Biochemist: How does a binder grip a surface where aromatic rings, which favor burial, lie among charged groups that need water or a partner? That is the problem at this site on an XRE family DNA-binding transcriptional regulator from Lachnospiraceae.

The target sequence is: MIDYTPFWETLKQSKENWYTLTKKHHVSDSTLHRLKHNQDISMKTVNDLCRILDCEIDGIARYVPSDKDQAL

The starting 82-residue minibinder is: SNFRDRIIARIVDRLLDILERAESEHIKEELAVRIRKLLDKLRDARILRRLRRRVKRMKPSDEVQQIYDAIDYILKEVEAAQ

Predicted structure:
């Protein structure tokens, strides 16, 4: 699975928060709820988040092996 | 106007009452979005300071923190414009 825990840790260490992401940076509440629930976001969204938070991709997401993953 | 802000604040207070009693994460998430959209309409600094004090005393949660952060941001914007 893709784990978005890194995003929330990066956000805590930034000047941003949930409200400023929506109000100042136009990130939707839907996107933030998907991040909270480890639901898929687009790589375009990952690009935007890296620019907003001034981080690399590993500041947003990591791969974690999961039994819930679709069988290959 | 101050009258419009007082009406909006009453609605926010009612939604905060519902949020305090809510058990469903989905309901709490929907309430937080609705509360933040109403907060965006507030411009009266005294009303915003009162709401910030109320929210600070609420039980901590992700939704309560989001609401607090919204009020704090809006209040700073309002005070900077004065």
């Amino acid at each position: 699975m893709i784990d978005y825990t890194p995003f929330w840790e990066t956000l805590k260490q930034s000047k941003e928060n949930w409200y400023t992401l929506t109000k100042k940076h136009h990130v939707s509440d839907s996107t933030l709820h998907r991040l909270k629930h480890n639901q898929d976001i687009s790589m375009k969204t990952v690009n935007d988040l890296c620019r907003i938070l001034d981080c690399e991709i590993d500041g947003i997401a990591r791969y974690v092996p999961s039994d819930k993953d679709q069988a290959l | 106007s101050n009258f419009r802000d007082r009406i909006i604040a009453r609605i926010v207070d009612r939604l905060l009452d519902i949020l305090e009693r809510a058990e469903s994460e989905h309901i709490k998430e929907e309430l937080a979005v609705r509360i933040r959209k109403l907060l965006d309409k507030l411009r009266d600094a005294r009303i915003l300071r009162r709401l910030r004090r109320r929210v600070k005393r609420m039980k901590p949660s992700d939704e309560v923190q989001q609401i607090y952060d919204a009020i704090d941001y809006i209040l700073k914007e309002v005070e900077a414009a004065q």

Structural biologist: All structures and binding outcomes here are computational estimates, and none has been measured. The binder starts with helices 2 and 4 against the site. Its Asp40, Ala70, Tyr73 and Ile74 surround target Tyr19, and its Gln66 rests on target Trp18. Several binder acids pair with target Lys36, while binder Arg36 pairs with target Asp29. Each step mutates the best design so far, called the template.

Biochemist: Is Y73L, in helix 4, an upgrade over the template?

Structural biologist: No, it is a large predicted downgrade. Binder Tyr73 lies against target Tyr19 and Thr20, whereas leucine keeps only Tyr19. Losing the threonine contact may account for the drop.

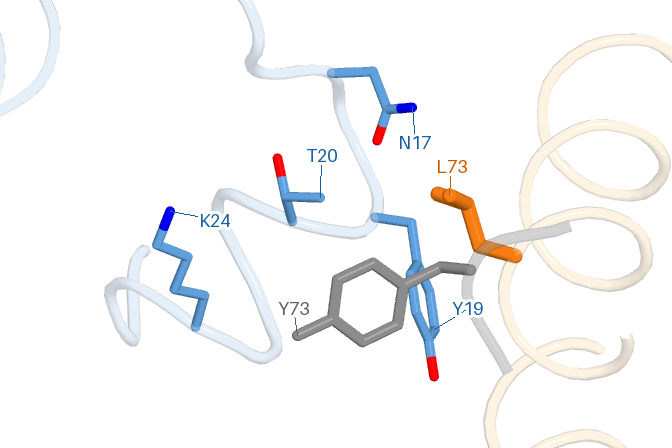
Y73L near target Tyr19 and Thr20, with the old side chain gray, the new one orange and target residues blue. Each close-up shows one of several predicted models, with close polar atoms joined by dashes; the description keeps to bonds found in a majority of the models.

Biochemist: Should R36M with Q66N be considered a gain of binding?

Structural biologist: Yes, a gain is predicted, and both mutations enter the template. In helix 2, binder position 36 trades its salt bridge to target Asp29 for packing against target Trp18 and Tyr19. Binder Asn66 keeps glutamine's contact with Trp18, and binder Asp40 gains packing against target Lys23. Flexible, nonpolar methionine plausibly suits the rings, though this step cannot separate the two mutations.

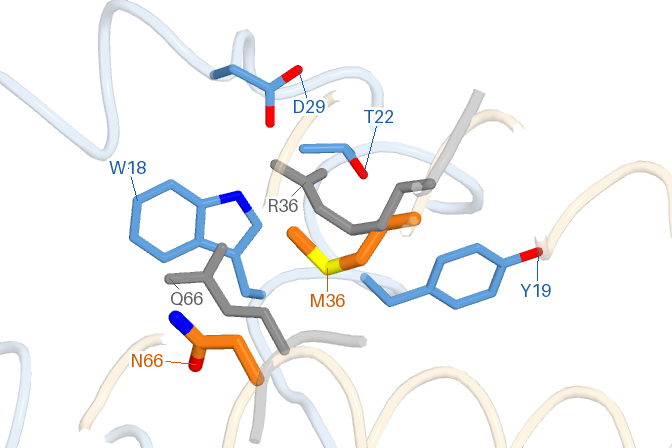
R36M and Q66N with target Trp18, Tyr19 and Asp29.

Biochemist: Does combining D40I, D62W, N66I and Y73F hurt or help?

Structural biologist: It hurts predicted binding badly, and no reliable bound arrangement emerges. In the template, binder Asp40 hydrogen-bonds to target Tyr19 and pairs with target Lys23, while binder Asp62 pairs with target Lys36. Their replacements cannot form those salt bridges, but the changes beside target Trp18 and Thr20 may matter too.

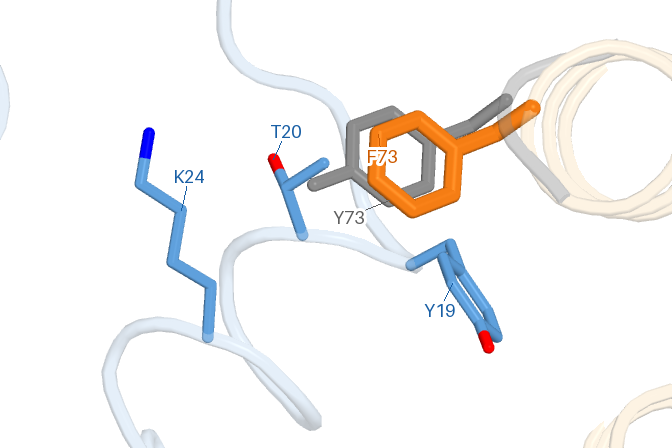
Y73F with target Tyr19, Thr20 and Lys24.

Biochemist: Is the variant with E29T, D40W, D62E and N66L predicted to be the better binder?

Structural biologist: No, it is predicted to be far worse, and its placement is uncertain. It removes the charges that binder Glu29 and Asp40 offer to target Lys36 and Lys23, which is one possible cause.

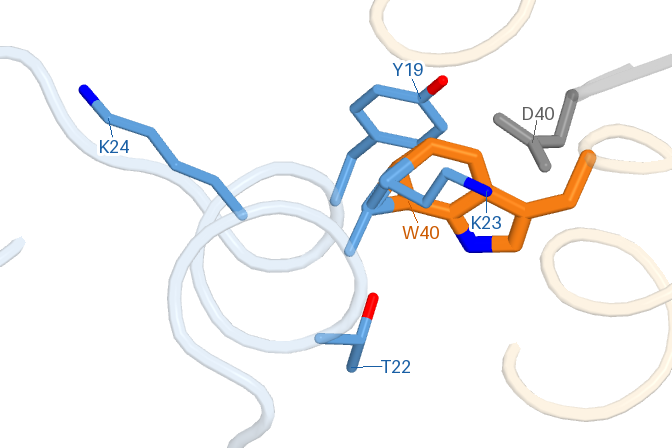
D40W with target Tyr19 and Lys23.

Biochemist: Might Y73V be expected to bind more poorly?

Structural biologist: No, it is expected to bind better, and Val73 joins the template. Like tyrosine, it touches both target Tyr19 and Thr20. Valine branches close to the backbone, which may let it hold the contact that leucine loses. The contacts alone do not explain why it beats tyrosine.

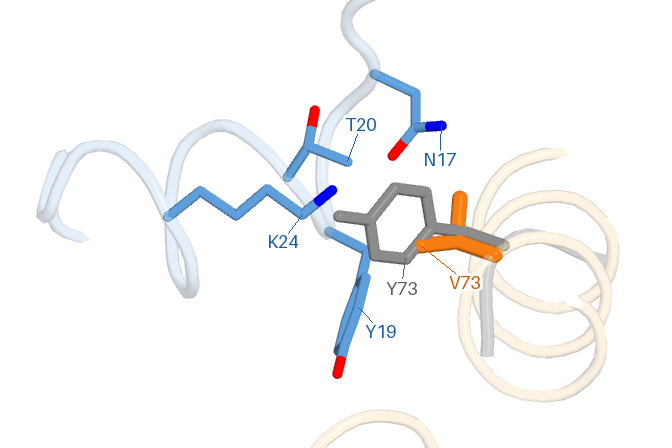
Y73V with target Tyr19 and Thr20.

Biochemist: Do E29Q, M36L, E63D and N66I together make a poorer binder than the template?

Structural biologist: Yes, a far poorer one by prediction. Binder Gln29 hydrogen-bonds to target His33 but gives up glutamate's links to target Lys36 and His37, and binder Glu25 also loses its bridge to Lys36. Binder Leu36 only grazes the target's aromatic pair, while positions 63 and 66 keep their partners. Weaker charge pairing and looser packing could both contribute.

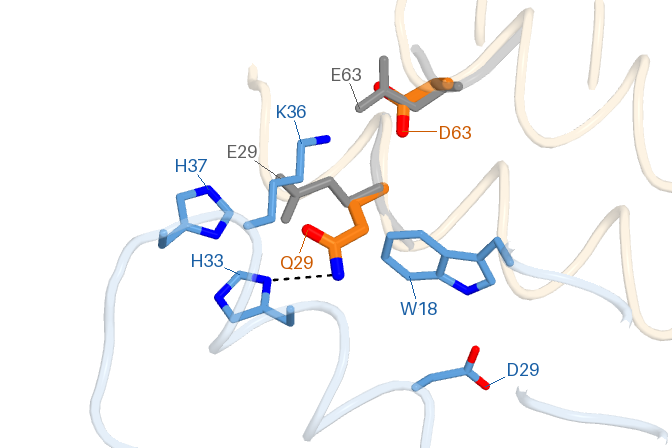
E29Q and E63D with target His33, Lys36 and His37.

Biochemist: Is D40M with E77V an upgrade?

Structural biologist: No, it is a steep predicted downgrade, with no trustworthy model of the complex. Binder Glu77 has no stable target contact to lose, so suspicion falls on removing Asp40's bonds to target Tyr19 and Lys23, although that mutation is not isolated.

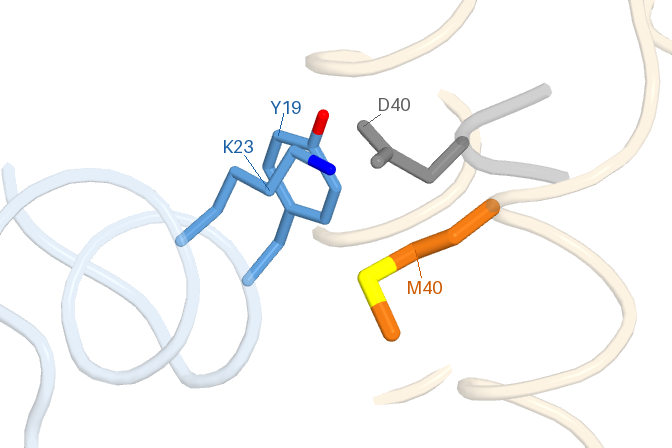
D40M with target Tyr19 and Lys23.

Biochemist: Does the set D40E, D62Y, D69Y and A70Y gain binding?

Structural biologist: No, it loses heavily in the predictions and cannot be placed with confidence. Binder Ala70 sits against target Tyr19, and binder Asp69 against target Asn17, so tyrosines may crowd that face. Glutamate at binder position 40 keeps the charge but might overreach its partners.

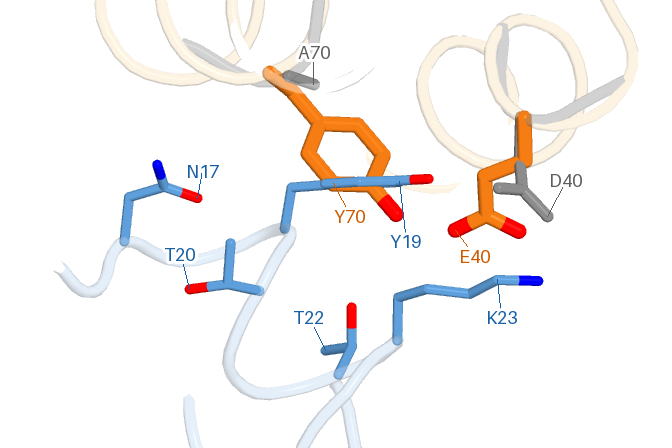
D40E and A70Y laid onto the template's pose, with target Asn17, Tyr19 and Lys23.

Biochemist: Does M36K alone hurt or help?

Structural biologist: It hurts computed binding greatly. The new binder lysine bridges to target Asp29 but abandons methionine's packing against target Trp18, and binder Asp40 stops packing against target Tyr19. Even a regained bridge from binder Asp62 to target Lys36 does not compensate. Covering the rings appears to be worth more here than an ion pair, which must compete with water.

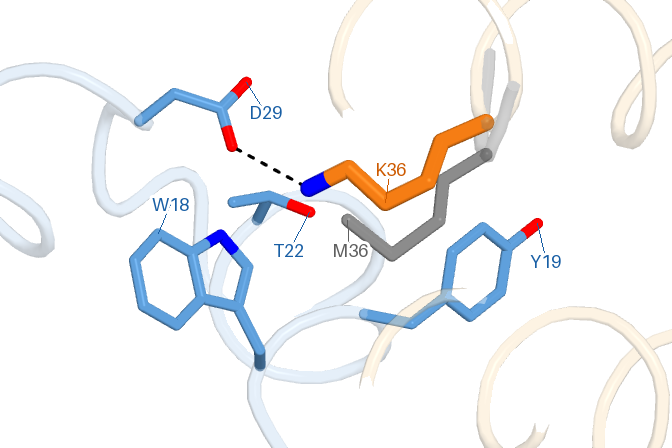
M36K with target Trp18, Tyr19 and Asp29.

Biochemist: Are V33K, E63W, A70I and V73H together predicted to bind better?

Structural biologist: No, the prediction is far worse, with no dependable new contacts to read. Small binder side chains facing target Asp29, Tyr19 and Thr20 all grow, and binder position 63 loses the acid that pairs with target Lys36. Either crowding or lost charge could be responsible.

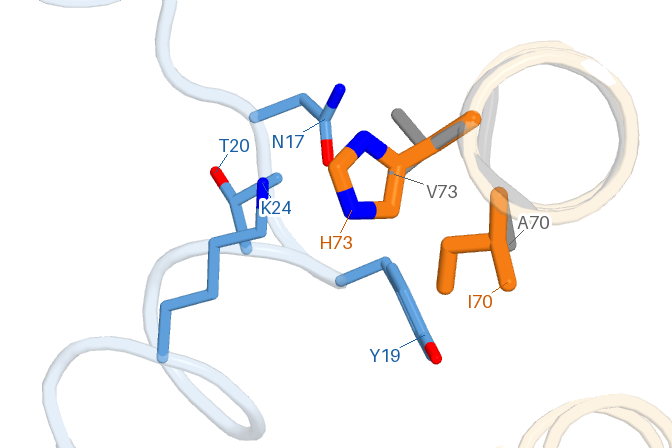
V73H and A70I laid onto the template's pose, with target Tyr19 and Thr20.

Biochemist: Would you expect poorer binding from I8T, R14A, M36R and N66Q?

Structural biologist: Yes, much poorer binding is expected. The two helix 1 positions make no lasting target contact before or after. Binder Arg36 bridges to target Asp29, and both it and Gln66 still touch target Trp18. However, packing disappears between binder Asp40 and target Tyr19, and between binder Asp69 and target Asn17. This echoes the lysine result, though the other mutations may share the blame.

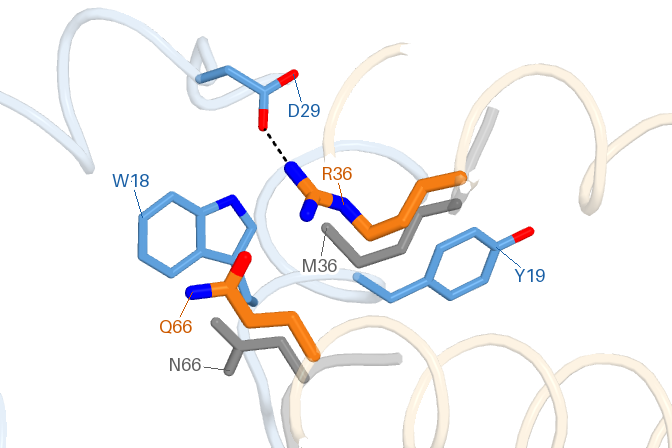
M36R and N66Q with target Trp18, Tyr19 and Asp29.

Biochemist: Is the variant with D40G and N66T a poorer binder than the template?

Structural biologist: Yes, far poorer as modelled. Binder Thr66 still meets target Trp18, but Gly40 scarcely reaches target Tyr19 and loses aspartate's hydrogen bond and salt bridge. Glycine may also weaken the helix. Added contacts from binder Met36 to Tyr19 and from binder Asp62 to target Lys36 do not rescue it.

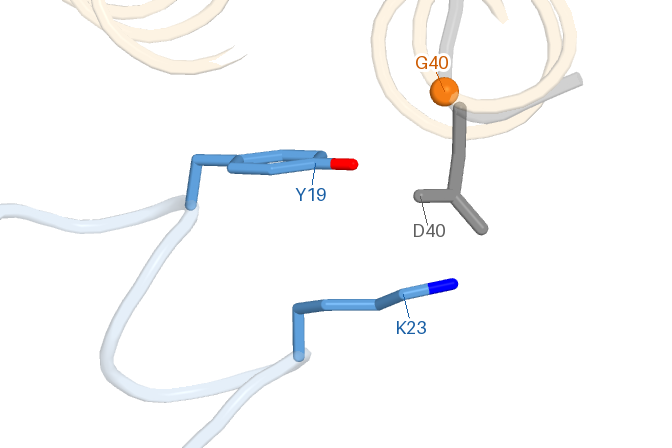
D40G with target Tyr19 and Lys23.

Biochemist: Is K37L, in helix 2, an upgrade?

Structural biologist: No, it is a predicted downgrade. Binder Lys37 only brushes target Asp29, and leucine makes no consistent contact. Opposite charges attract without tight packing, which may explain lysine's value.

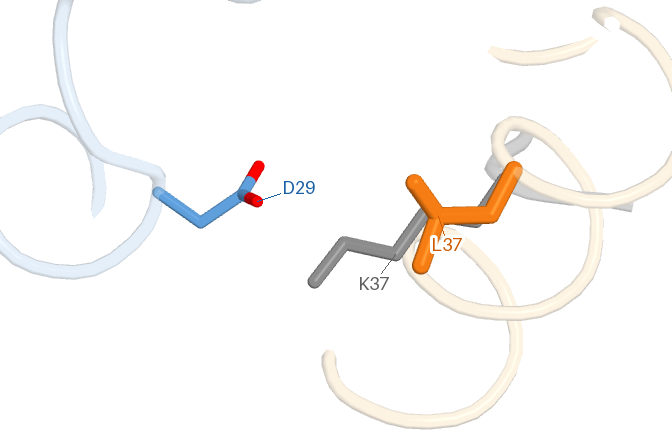
K37L with target Asp29.

Biochemist: Should I74W, in helix 4, count as a gain of binding?

Structural biologist: No, a large loss is predicted. Tryptophan keeps isoleucine's contact with target Tyr19 and adds target Lys23, so the contacts do not explain the loss. Its bulk may simply fit poorly.

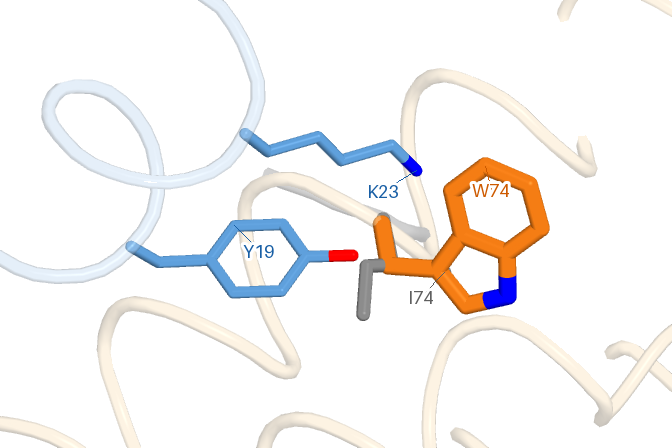
I74W with target Tyr19 and Lys23.

Biochemist: Do I18R, H26D, V33I and I67V together hurt or help?

Structural biologist: They help predicted binding, and all enter the template. Binder Ile33 keeps valine's contact with target Asp29 and also reaches target Trp18. Binder Glu29 now lies against Trp18 too, moving its hydrogen bond from target His37 to His33, and binder Met36 adds target Tyr19. Binder Asp26 just skims those histidines, while binder positions 18 and 67 still lack stable target contacts. Fuller coverage of the rings is a plausible reason, but no single mutation can take credit.

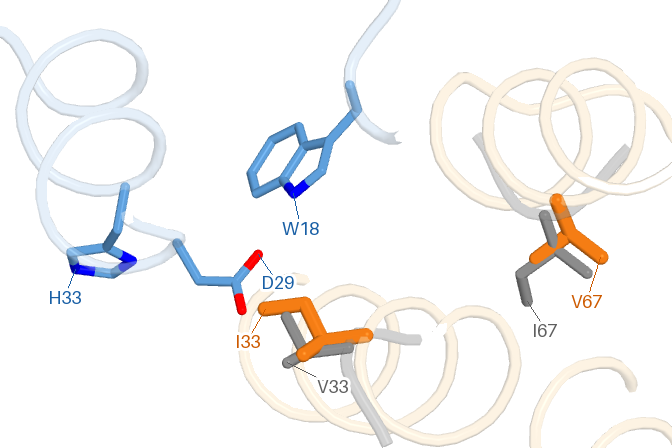
V33I and I67V with target Trp18, Asp29 and His33.

Biochemist: Is E29L predicted to give the better binder?

Structural biologist: No, it is predicted to be worse, so binder Glu29 stays. Leucine preserves packing against target Trp18 and His33 but loses the hydrogen bond to His33 and the bridge to target Lys36. Binder Met36 also slips off target Tyr19. Packing alone seems insufficient at this position.

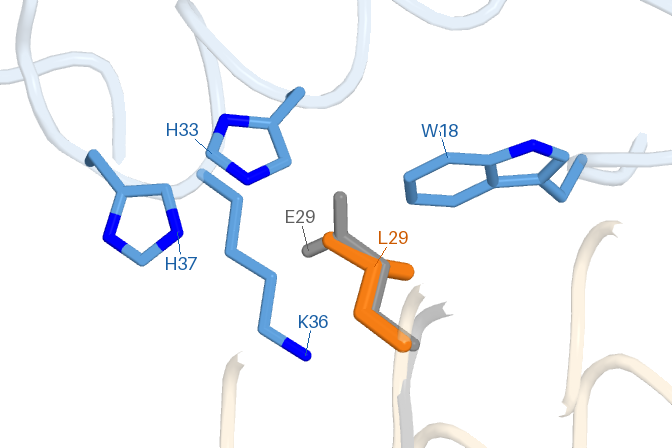
E29L with target Trp18, His33 and Lys36.

Biochemist: Which design is best overall?

Structural biologist: The one carrying I18R, H26D, V33I, R36M, Q66N, I67V and Y73V. It is predicted to bind far better than the start, with a confidently modelled interface.

Its sequence is: SNFRDRIIARIVDRLLDRLERAESEDIKEELAIRIMKLLDKLRDARILRRLRRRVKRMKPSDEVQNVYDAIDVILKEVEAAQ

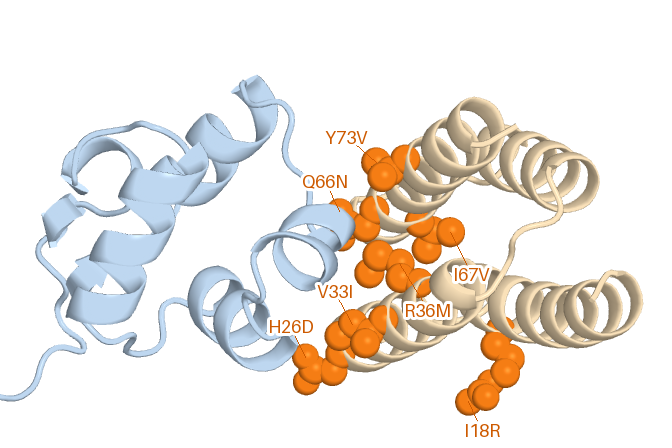
The final complex, with the target pale blue, the binder pale orange and side chains that differ from the start as orange spheres.

Biochemist: What does this target want from a binder?

Structural biologist: The predictions favor moderately sized, mostly nonpolar side chains around the two rings. Binder Ile33, Met36 and the polar Asn66 cover target Trp18, while Met36, Ala70, Val73 and Ile74 enclose target Tyr19, with Val73 also reaching target Thr20.

Around that patch, they favor matched polar partners: binder Glu29 for target His33 and Lys36, binder Glu63 for that same lysine, and binder Lys37 for a salt bridge to target Asp29. Binder Asp40 serves target Tyr19 and Lys23, and every variant replacing it fares far worse, though always alongside other mutations.

On the binder, the predictions argue against a positive charge at 36, leucine at 29, 37 or 73, and tryptophan at 74. An extra salt bridge is a poor trade here when it costs packing against the target's rings.